The target is the bacterial diversity-generating retroelement protein Avd.

Target sequence: MKESPIFVKTYDYTKWLLEHTIKFPKSQRFVMAKRVEEAALNFHDLLLLAVKEDKDKKAVLNQASFELERLKHYMRLCKDLNIISLNQYEFSSKEIVGIGRLLGGWLKKLQ

Starting nanobody, numbered sequentially along the chain: EVQLVESGGGLVQAGGSLRLSCVASGITIGNNLMAWYRQPPGNERDWVATIFRSTSNYADSVKGRFTVSRDNAKNTLYLQMNSLEPEDTATYYCWDQRSKIWGQGTLVTVSS

The predicted pose of the binder on its target:
Amino acid sequence: MKESPIFVKTYDYTKWLLEHTIKFPKSQRFVMAKRVEEAALNFHDLLLLAVKEDKDKKAVLNQASFELERLKHYMRLCKDLNIISLNQYEFSSKEIVGIGRLLGGWLKKLQ
Amino acid sequence: EVQLVESGGGLVQAGGSLRLSCVASGITIGNNLMAWYRQPPGNERDWVATIFRSTSNYADSVKGRFTVSRDNAKNTLYLQMNSLEPEDTATYYCWDQRSKIWGQGTLVTVSS
């Protein structure tokens, strides 16, 4: 099991997210739930790929950064459409920022 | 044996367009993380664009002008390059993360 903070936080956030998307209105599950779940799972998978990549981690982690940005935008839209509460959005926002700071640190070490 | 073969490079005037192809053999490109890089003459290889599953990302210098895509039926990765500028002159390489294979490159020259 990876004990790096970014993996721990990503796992915990992804679990939290999936537990909440099952509560999305049925009318929004095909669109909004799918979008946020895809972004989070892609992000997690890209972090796993980056661990295994020897040479080109930067390309992989840059794509992860894009997926995290997509997730941020979709969660804001979920809040604006009242699919999630303001409290849920604030929690999500804080977690995404924290994960983003760890990702930024990883990218900086690769320069 | 795994191979990536780029094609579609050539000479084009500034403002023009080119579409590069990267045909894979020996592997199925599927949903792989794949990327385009370019090496300007006398310079290091620079990242251009990445595609992973259904999402893609671009270097700031090419955003809005270049589009990466793939056709899994043809096992081919594409780079559509529009509004080309002289600074886009480079040898363009495709890369597959899973196999760690690079293509041999295709030269793009953009003239004023």

All structures and binding effects described here are computed predictions, and none was measured.

The first variant carried F52K in CDR2, and one would expect it to bind far more weakly than the starting design. The binder's Phe52 had rested against Asn42, Leu46, Leu49 and Gln63 of the target, whereas the lysine version could not be placed reliably. Trading an aromatic ring for a flexible, charged chain beside two leucines probably spoiled a hydrophobic anchor. Phe52 was kept.

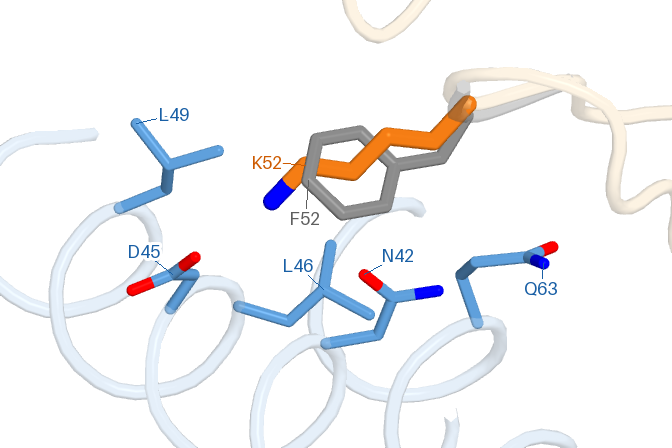
F52K overlaid on the earlier pose, with the old side chain gray, the new one orange, and target Asn42, Asp45, Leu46, Leu49 and Gln63 blue. Throughout, dashed lines are the polar contacts of just the one model drawn; the description keeps to bonds found in a majority of the models.

The prediction for L33K, in CDR1, placed it far below the starting design. The binder's Leu33 had leaned on target Val60, and with lysine no dependable complex emerged. A valine offers nothing to compensate a charge taken out of water, which may explain the loss. The leucine stayed.

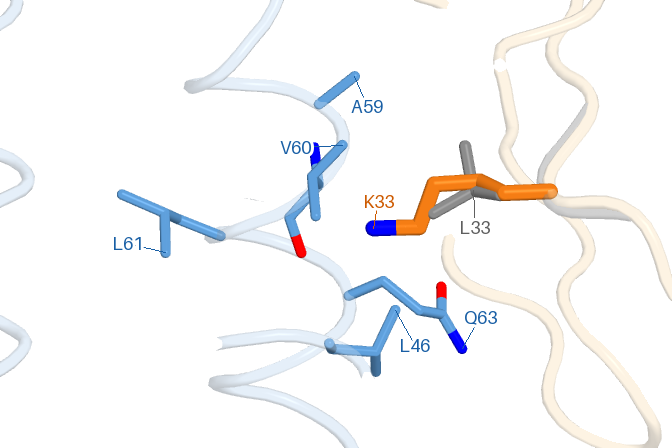
L33K overlaid on the earlier pose, near target Leu46, Ala59, Val60 and Gln63.

With R53M and S56M together, predicted binding weakened sharply. The binder's Arg53 had made a hydrogen bond to target Asn42 and a salt bridge to Asp45, while its Ser56 only grazed target Gln63 and Phe66. The variant had no convincing binding mode and was dropped. Methionine cannot replace arginine's polar interactions, so I suspect R53M, although the two substitutions were not separated.

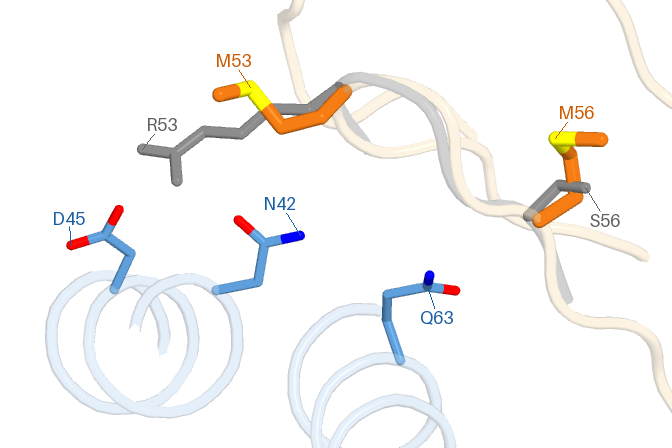
R53M and S56M with target Asn42, Asp45 and Gln63.

Once S56T and N57D were introduced, the nanobody was predicted to bind more loosely than the starting design. The contacts hardly explain it: binder position 56 still brushed target Gln63 and Phe66, and the new Asp57 lay against Phe66 as asparagine had. A negative charge beside that aromatic ring may have been unfavorable. Neither substitution was retained.

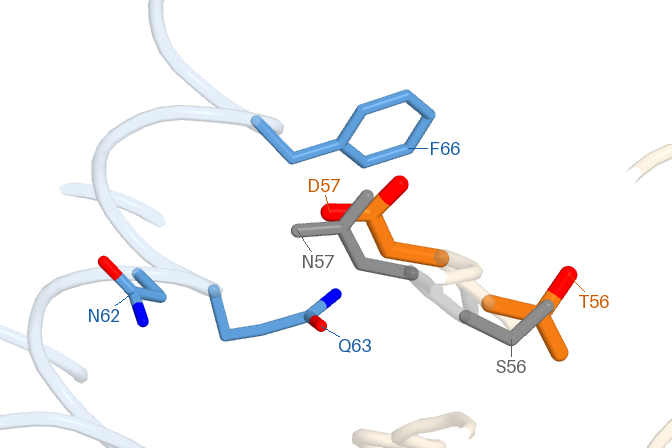
S56T and N57D with target Asn62, Gln63 and Phe66.

The next variant combined F52L and S54R, and one would expect much weaker binding than from the starting design. It removed both the ring that met target Leu46 and Leu49 and the serine that hydrogen-bonded to target Glu38. Arginine could in principle pair with that glutamate, but there was no trustworthy pose to show it. The pair was discarded.

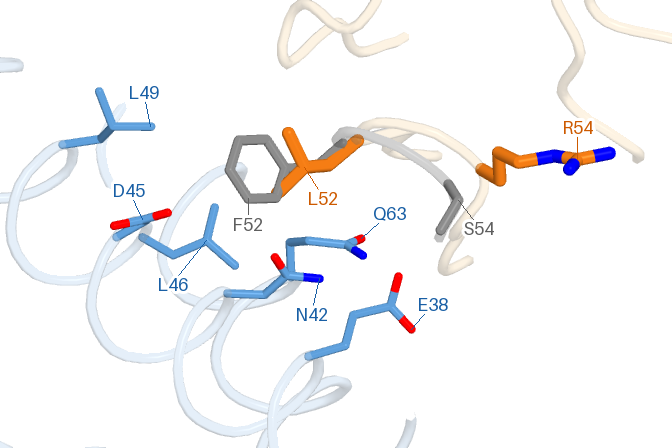
F52L and S54R with target Glu38, Asn42, Leu46, Leu49 and Gln63.

Modelling put K100G, in CDR3, about level with the starting design. The binder's Lys100 had formed a salt bridge with target Asp54. Glycine instead made a backbone hydrogen bond to target Lys55, and binder Tyr37 gained a hydrogen bond to target Asp56. These gains plausibly offset the lost charge pair, but with no clear advantage, Lys100 stayed.

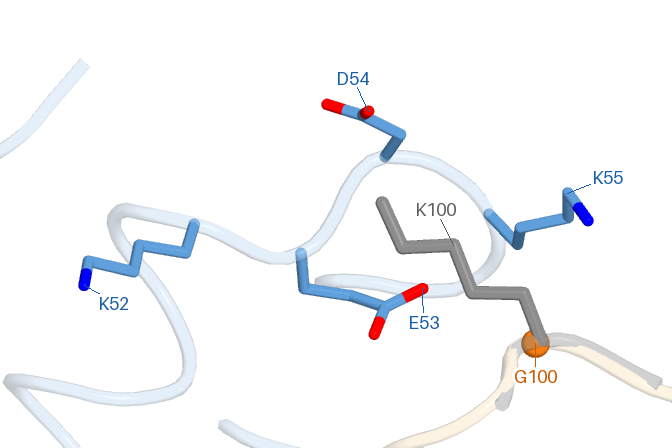
K100G with target Lys52, Glu53, Asp54 and Lys55.

With N57Y, computed binding fell steeply. The binder's Asn57 had sat against target Phe66, and although one could imagine tyrosine stacking there, the variant had no reliable placement. The site may depend on the particular size and shape of asparagine. The starting sequence remained the best design so far.

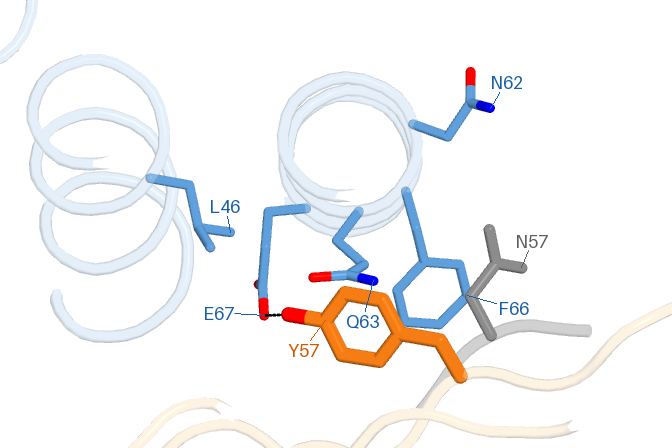
N57Y with target Asn62, Gln63, Phe66 and Glu67.

After the CDR3 substitution Q97L, the nanobody was predicted to bind more tightly. Its Gln97 had offered a hydrogen bond to target Glu53, whereas leucine fitted against target Glu53, Asp56 and Val60. Binder Lys100 also gained a salt bridge to target Asp56, while binder Trp95 lost its contact with Glu53. Covering the valine and the carbon portions of the acidic side chains, together with the new charge pair, apparently outweighed the losses. Q97L was carried forward.

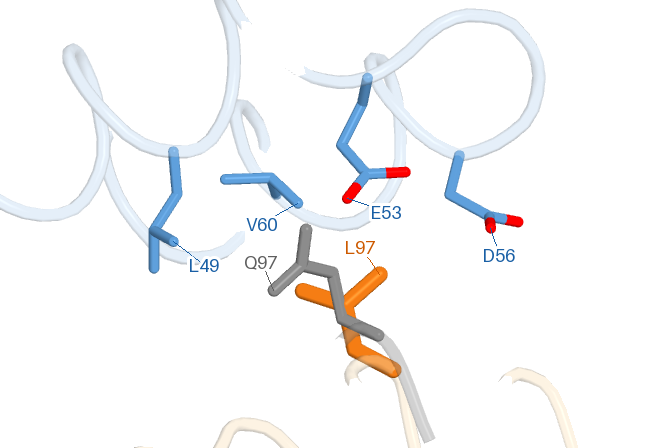
Q97L with target Leu49, Glu53, Asp56 and Val60.

T55V came next, and one would expect it to bind more tightly than the best design so far. Like threonine, the binder's Val55 made a backbone hydrogen bond to target Gln63 and nestled against Phe66, Glu67 and Arg70, but it gave up the hydrogen bond to Glu67. Valine has nearly the same shape, with a methyl replacing the hydroxyl, so that bond may not have repaid the cost of partly burying a polar group. T55V joined Q97L.

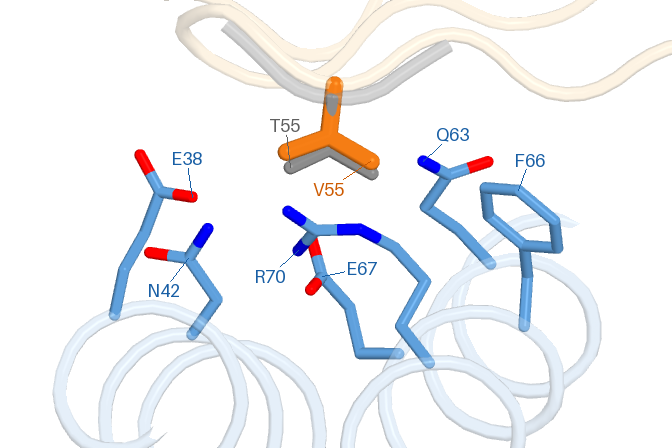
T55V with target Gln63, Phe66, Glu67 and Arg70.

The prediction for T50N with R53Y fell far below the best design so far. Binder Thr50 had touched target Gln63, and binder Arg53 had engaged target Asn42 and Asp45. No credible complex was obtained, and both substitutions were rejected. Tyrosine cannot supply the salt bridge to the aspartate, which is a likely contributor.

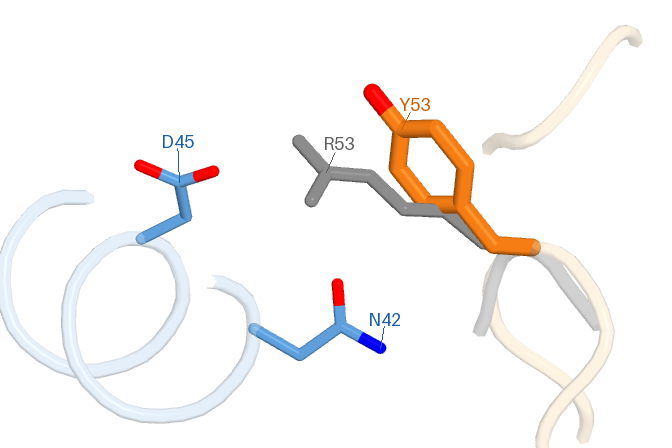
R53Y overlaid on the earlier pose, beside target Asn42 and Asp45.

With F52L alone, modelled binding weakened greatly, and the nanobody's position on the target became uncertain. Leucine is still hydrophobic, so that property seems insufficient here. The reach and flat face of the binder's Phe52 were probably needed to span target Asn42, Leu46, Leu49 and Gln63, and it was kept.

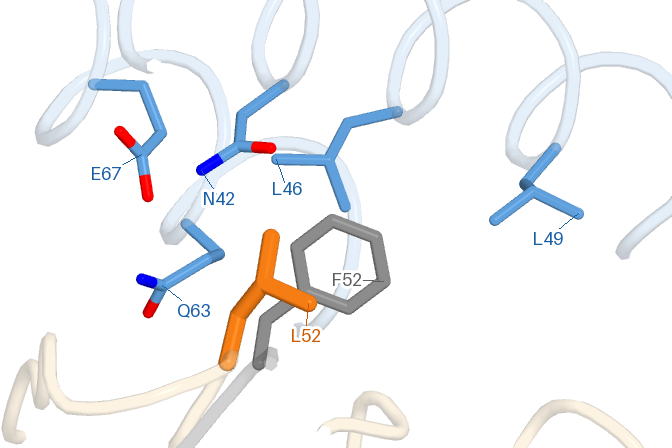
F52L with target Asn42, Leu46, Leu49 and Gln63.

Once L97I was made, the nanobody was expected to bind more loosely than the best design so far. Its Leu97 had contacted target Glu53, Asp56 and Val60, but isoleucine met Leu49 and Glu53, and the salt bridge from binder Lys100 to target Asp56 disappeared. Branching closer to the backbone seems to have redirected the side chain, undoing what leucine had gained. Leu97 stayed.

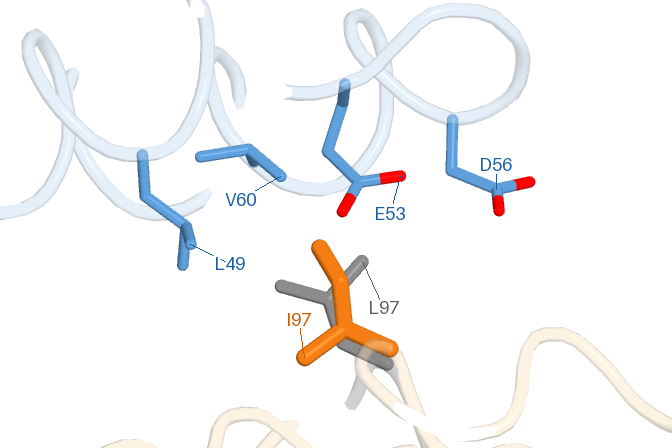
L97I with target Leu49, Glu53, Asp56 and Val60.

One would expect the S54H variant to bind about as tightly as the best design so far. The binder's Ser54 had hydrogen-bonded to target Glu38, while histidine found no lasting contact. That suggests the bond contributed little, as is common when water can substitute for either partner. The serine was retained.

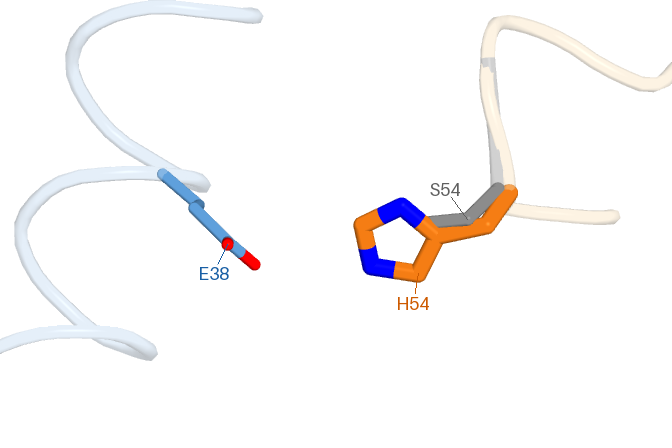
S54H with target Glu38.

Modelling placed V55I below the best design so far. The binder's Ile55 kept the backbone hydrogen bond to target Gln63 and the contacts with Phe66, Glu67 and Arg70, but binder Leu33 lost a contact it had by then with target Gln63. The extra carbon may have nudged the nanobody out of its close fit, so Val55 was kept.

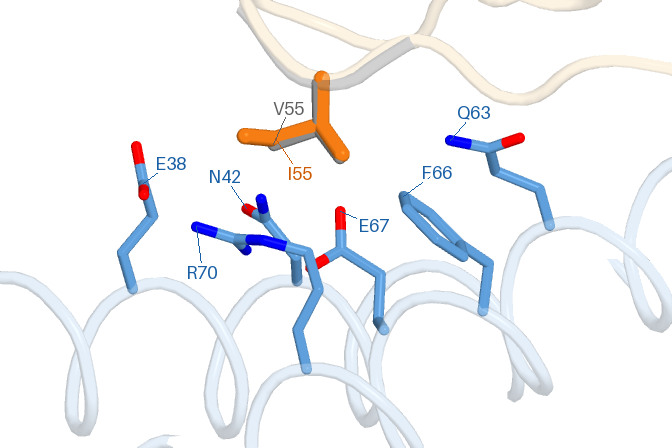
V55I with target Gln63, Phe66, Glu67 and Arg70.

With T50N by itself, predicted binding weakened. The binder's Asn50 formed a hydrogen bond to target Gln63 where threonine had simply rested against it, so a compact fit may matter more here than an added polar bond. The drop was milder than for T50N with R53Y, suggesting that replacing the arginine had done additional harm. Thr50 remained.

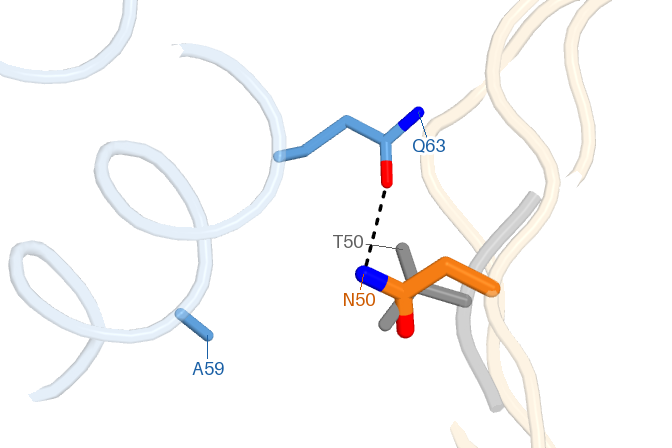
T50N with target Ala59 and Gln63.

After N57T, the nanobody was predicted to bind far more loosely than the best design so far. Its Asn57 had contacted target Phe66, and the threonine variant gave no reliable pose from which to read a cause. Since both small threonine and large tyrosine fared badly, bulk alone cannot be the explanation. Asn57 was left in place.

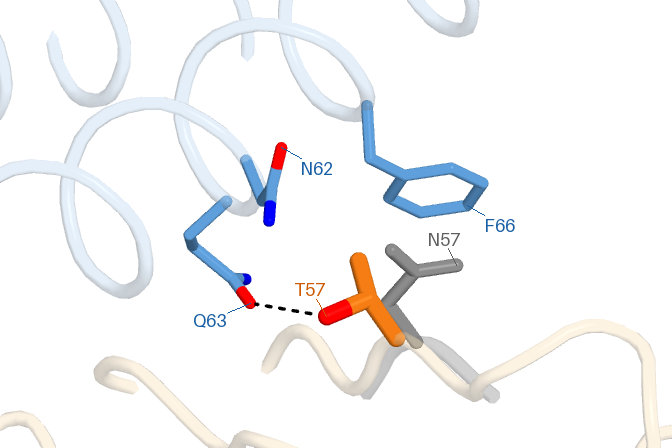
N57T with target Asn62, Gln63 and Phe66.

For the variant pairing L33F with S56V, one would expect tighter binding than for the best design so far. The binder's Phe33 kept leucine's contacts with target Val60 and Gln63 and also reached Leu46, while binder Phe52 lost touch with Gln63. Binder Val56, like serine before it, only skimmed target Phe66. Fuller coverage of the hydrophobic patch by the new ring is the likelier explanation, but neither substitution was tried alone. Both were carried forward.

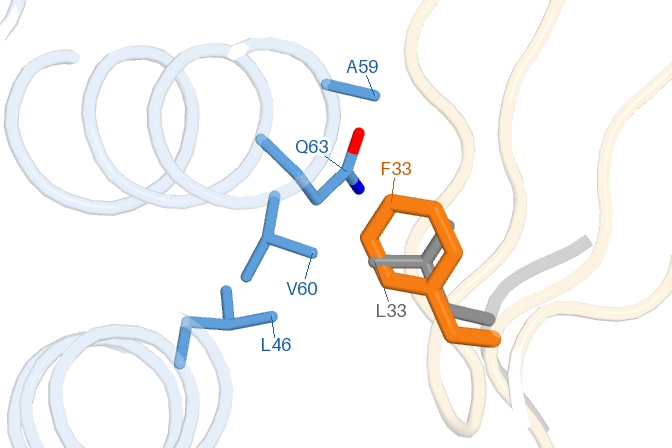
L33F with target Leu46, Ala59, Val60 and Gln63.

The prediction for F33Y with N57W put it far below the best design so far. The pair added a hydroxyl to the ring facing target Leu46, Val60 and Gln63, and a bulky indole where asparagine had met target Phe66. No dependable complex resulted, and it was dropped. Earlier losses at binder position 57 make tryptophan a suspect, leaving the effect of tyrosine unresolved.

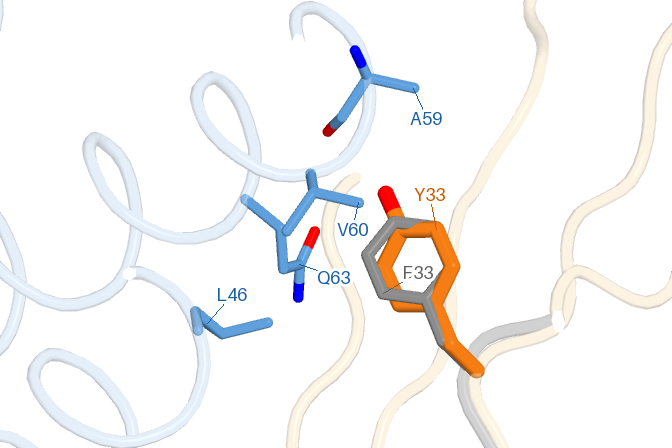
F33Y overlaid on the earlier pose, near target Leu46, Ala59, Val60 and Gln63.

With F33H and T50H, computed binding weakened severely, and the variant could not be positioned with any certainty. One histidine put a more polar ring where phenylalanine had covered target Leu46 and Val60, and the other replaced the compact threonine beside target Gln63. Lost hydrophobic contact, crowding or both could be responsible. Neither substitution was kept.

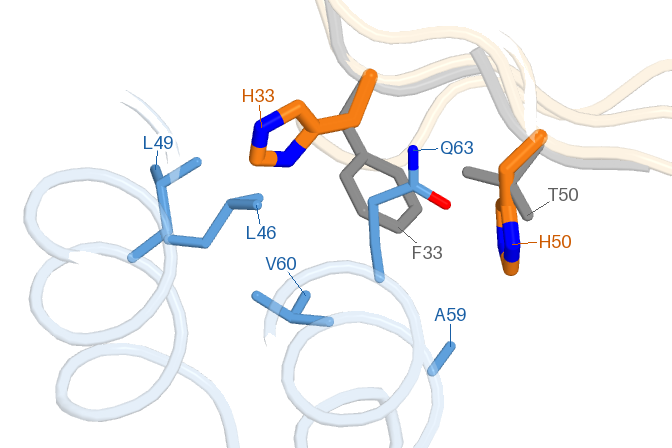
F33H and T50H overlaid on the earlier pose, near target Leu46, Leu49, Val60 and Gln63.

The best design overall carried L33F, T55V, S56V and Q97L. It was predicted to bind far better than the starting nanobody, with a confidently modelled interface.

Final sequence: EVQLVESGGGLVQAGGSLRLSCVASGITIGNNFMAWYRQPPGNERDWVATIFRSVVNYADSVKGRFTVSRDNAKNTLYLQMNSLEPEDTATYYCWDLRSKIWGQGTLVTVSS

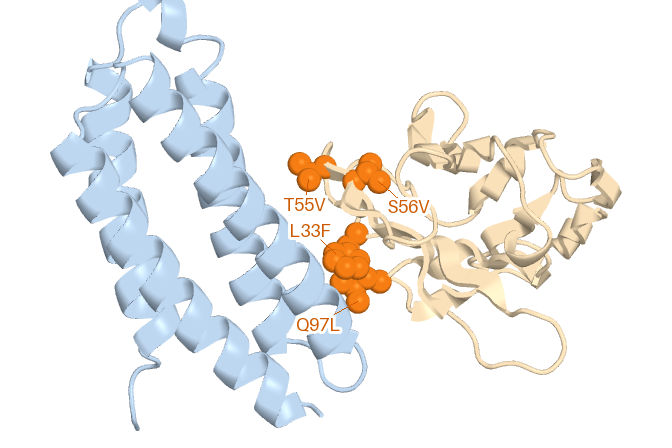
The whole final complex, with the target pale blue, the binder pale orange and the side chains changed from the start as orange spheres.

On this largely helical face of Avd, the predictions favor well-fitted nonpolar side chains over target Leu46, Leu49 and Val60. In the binder, that means phenylalanine at 52, leucine rather than glutamine or isoleucine at 97, and phenylalanine at 33, whose gain was seen only alongside Val56. Against target Phe66, Glu67 and Arg70, they favor valine at binder position 55 over the more polar threonine or the larger isoleucine.

Around that core, they favor keeping the binder's Arg53 for target Asn42 and Asp45, its compact Thr50 beside target Gln63, and its Asn57 against target Phe66. Binder positions 54 and 100 look more forgiving, having tolerated histidine and glycine respectively. The predictions argue against putting lysine into the hydrophobic patch, swapping the ring at binder position 52 for leucine, replacing its Arg53 or Asn57, or giving up a snug contact merely to gain a hydrogen bond.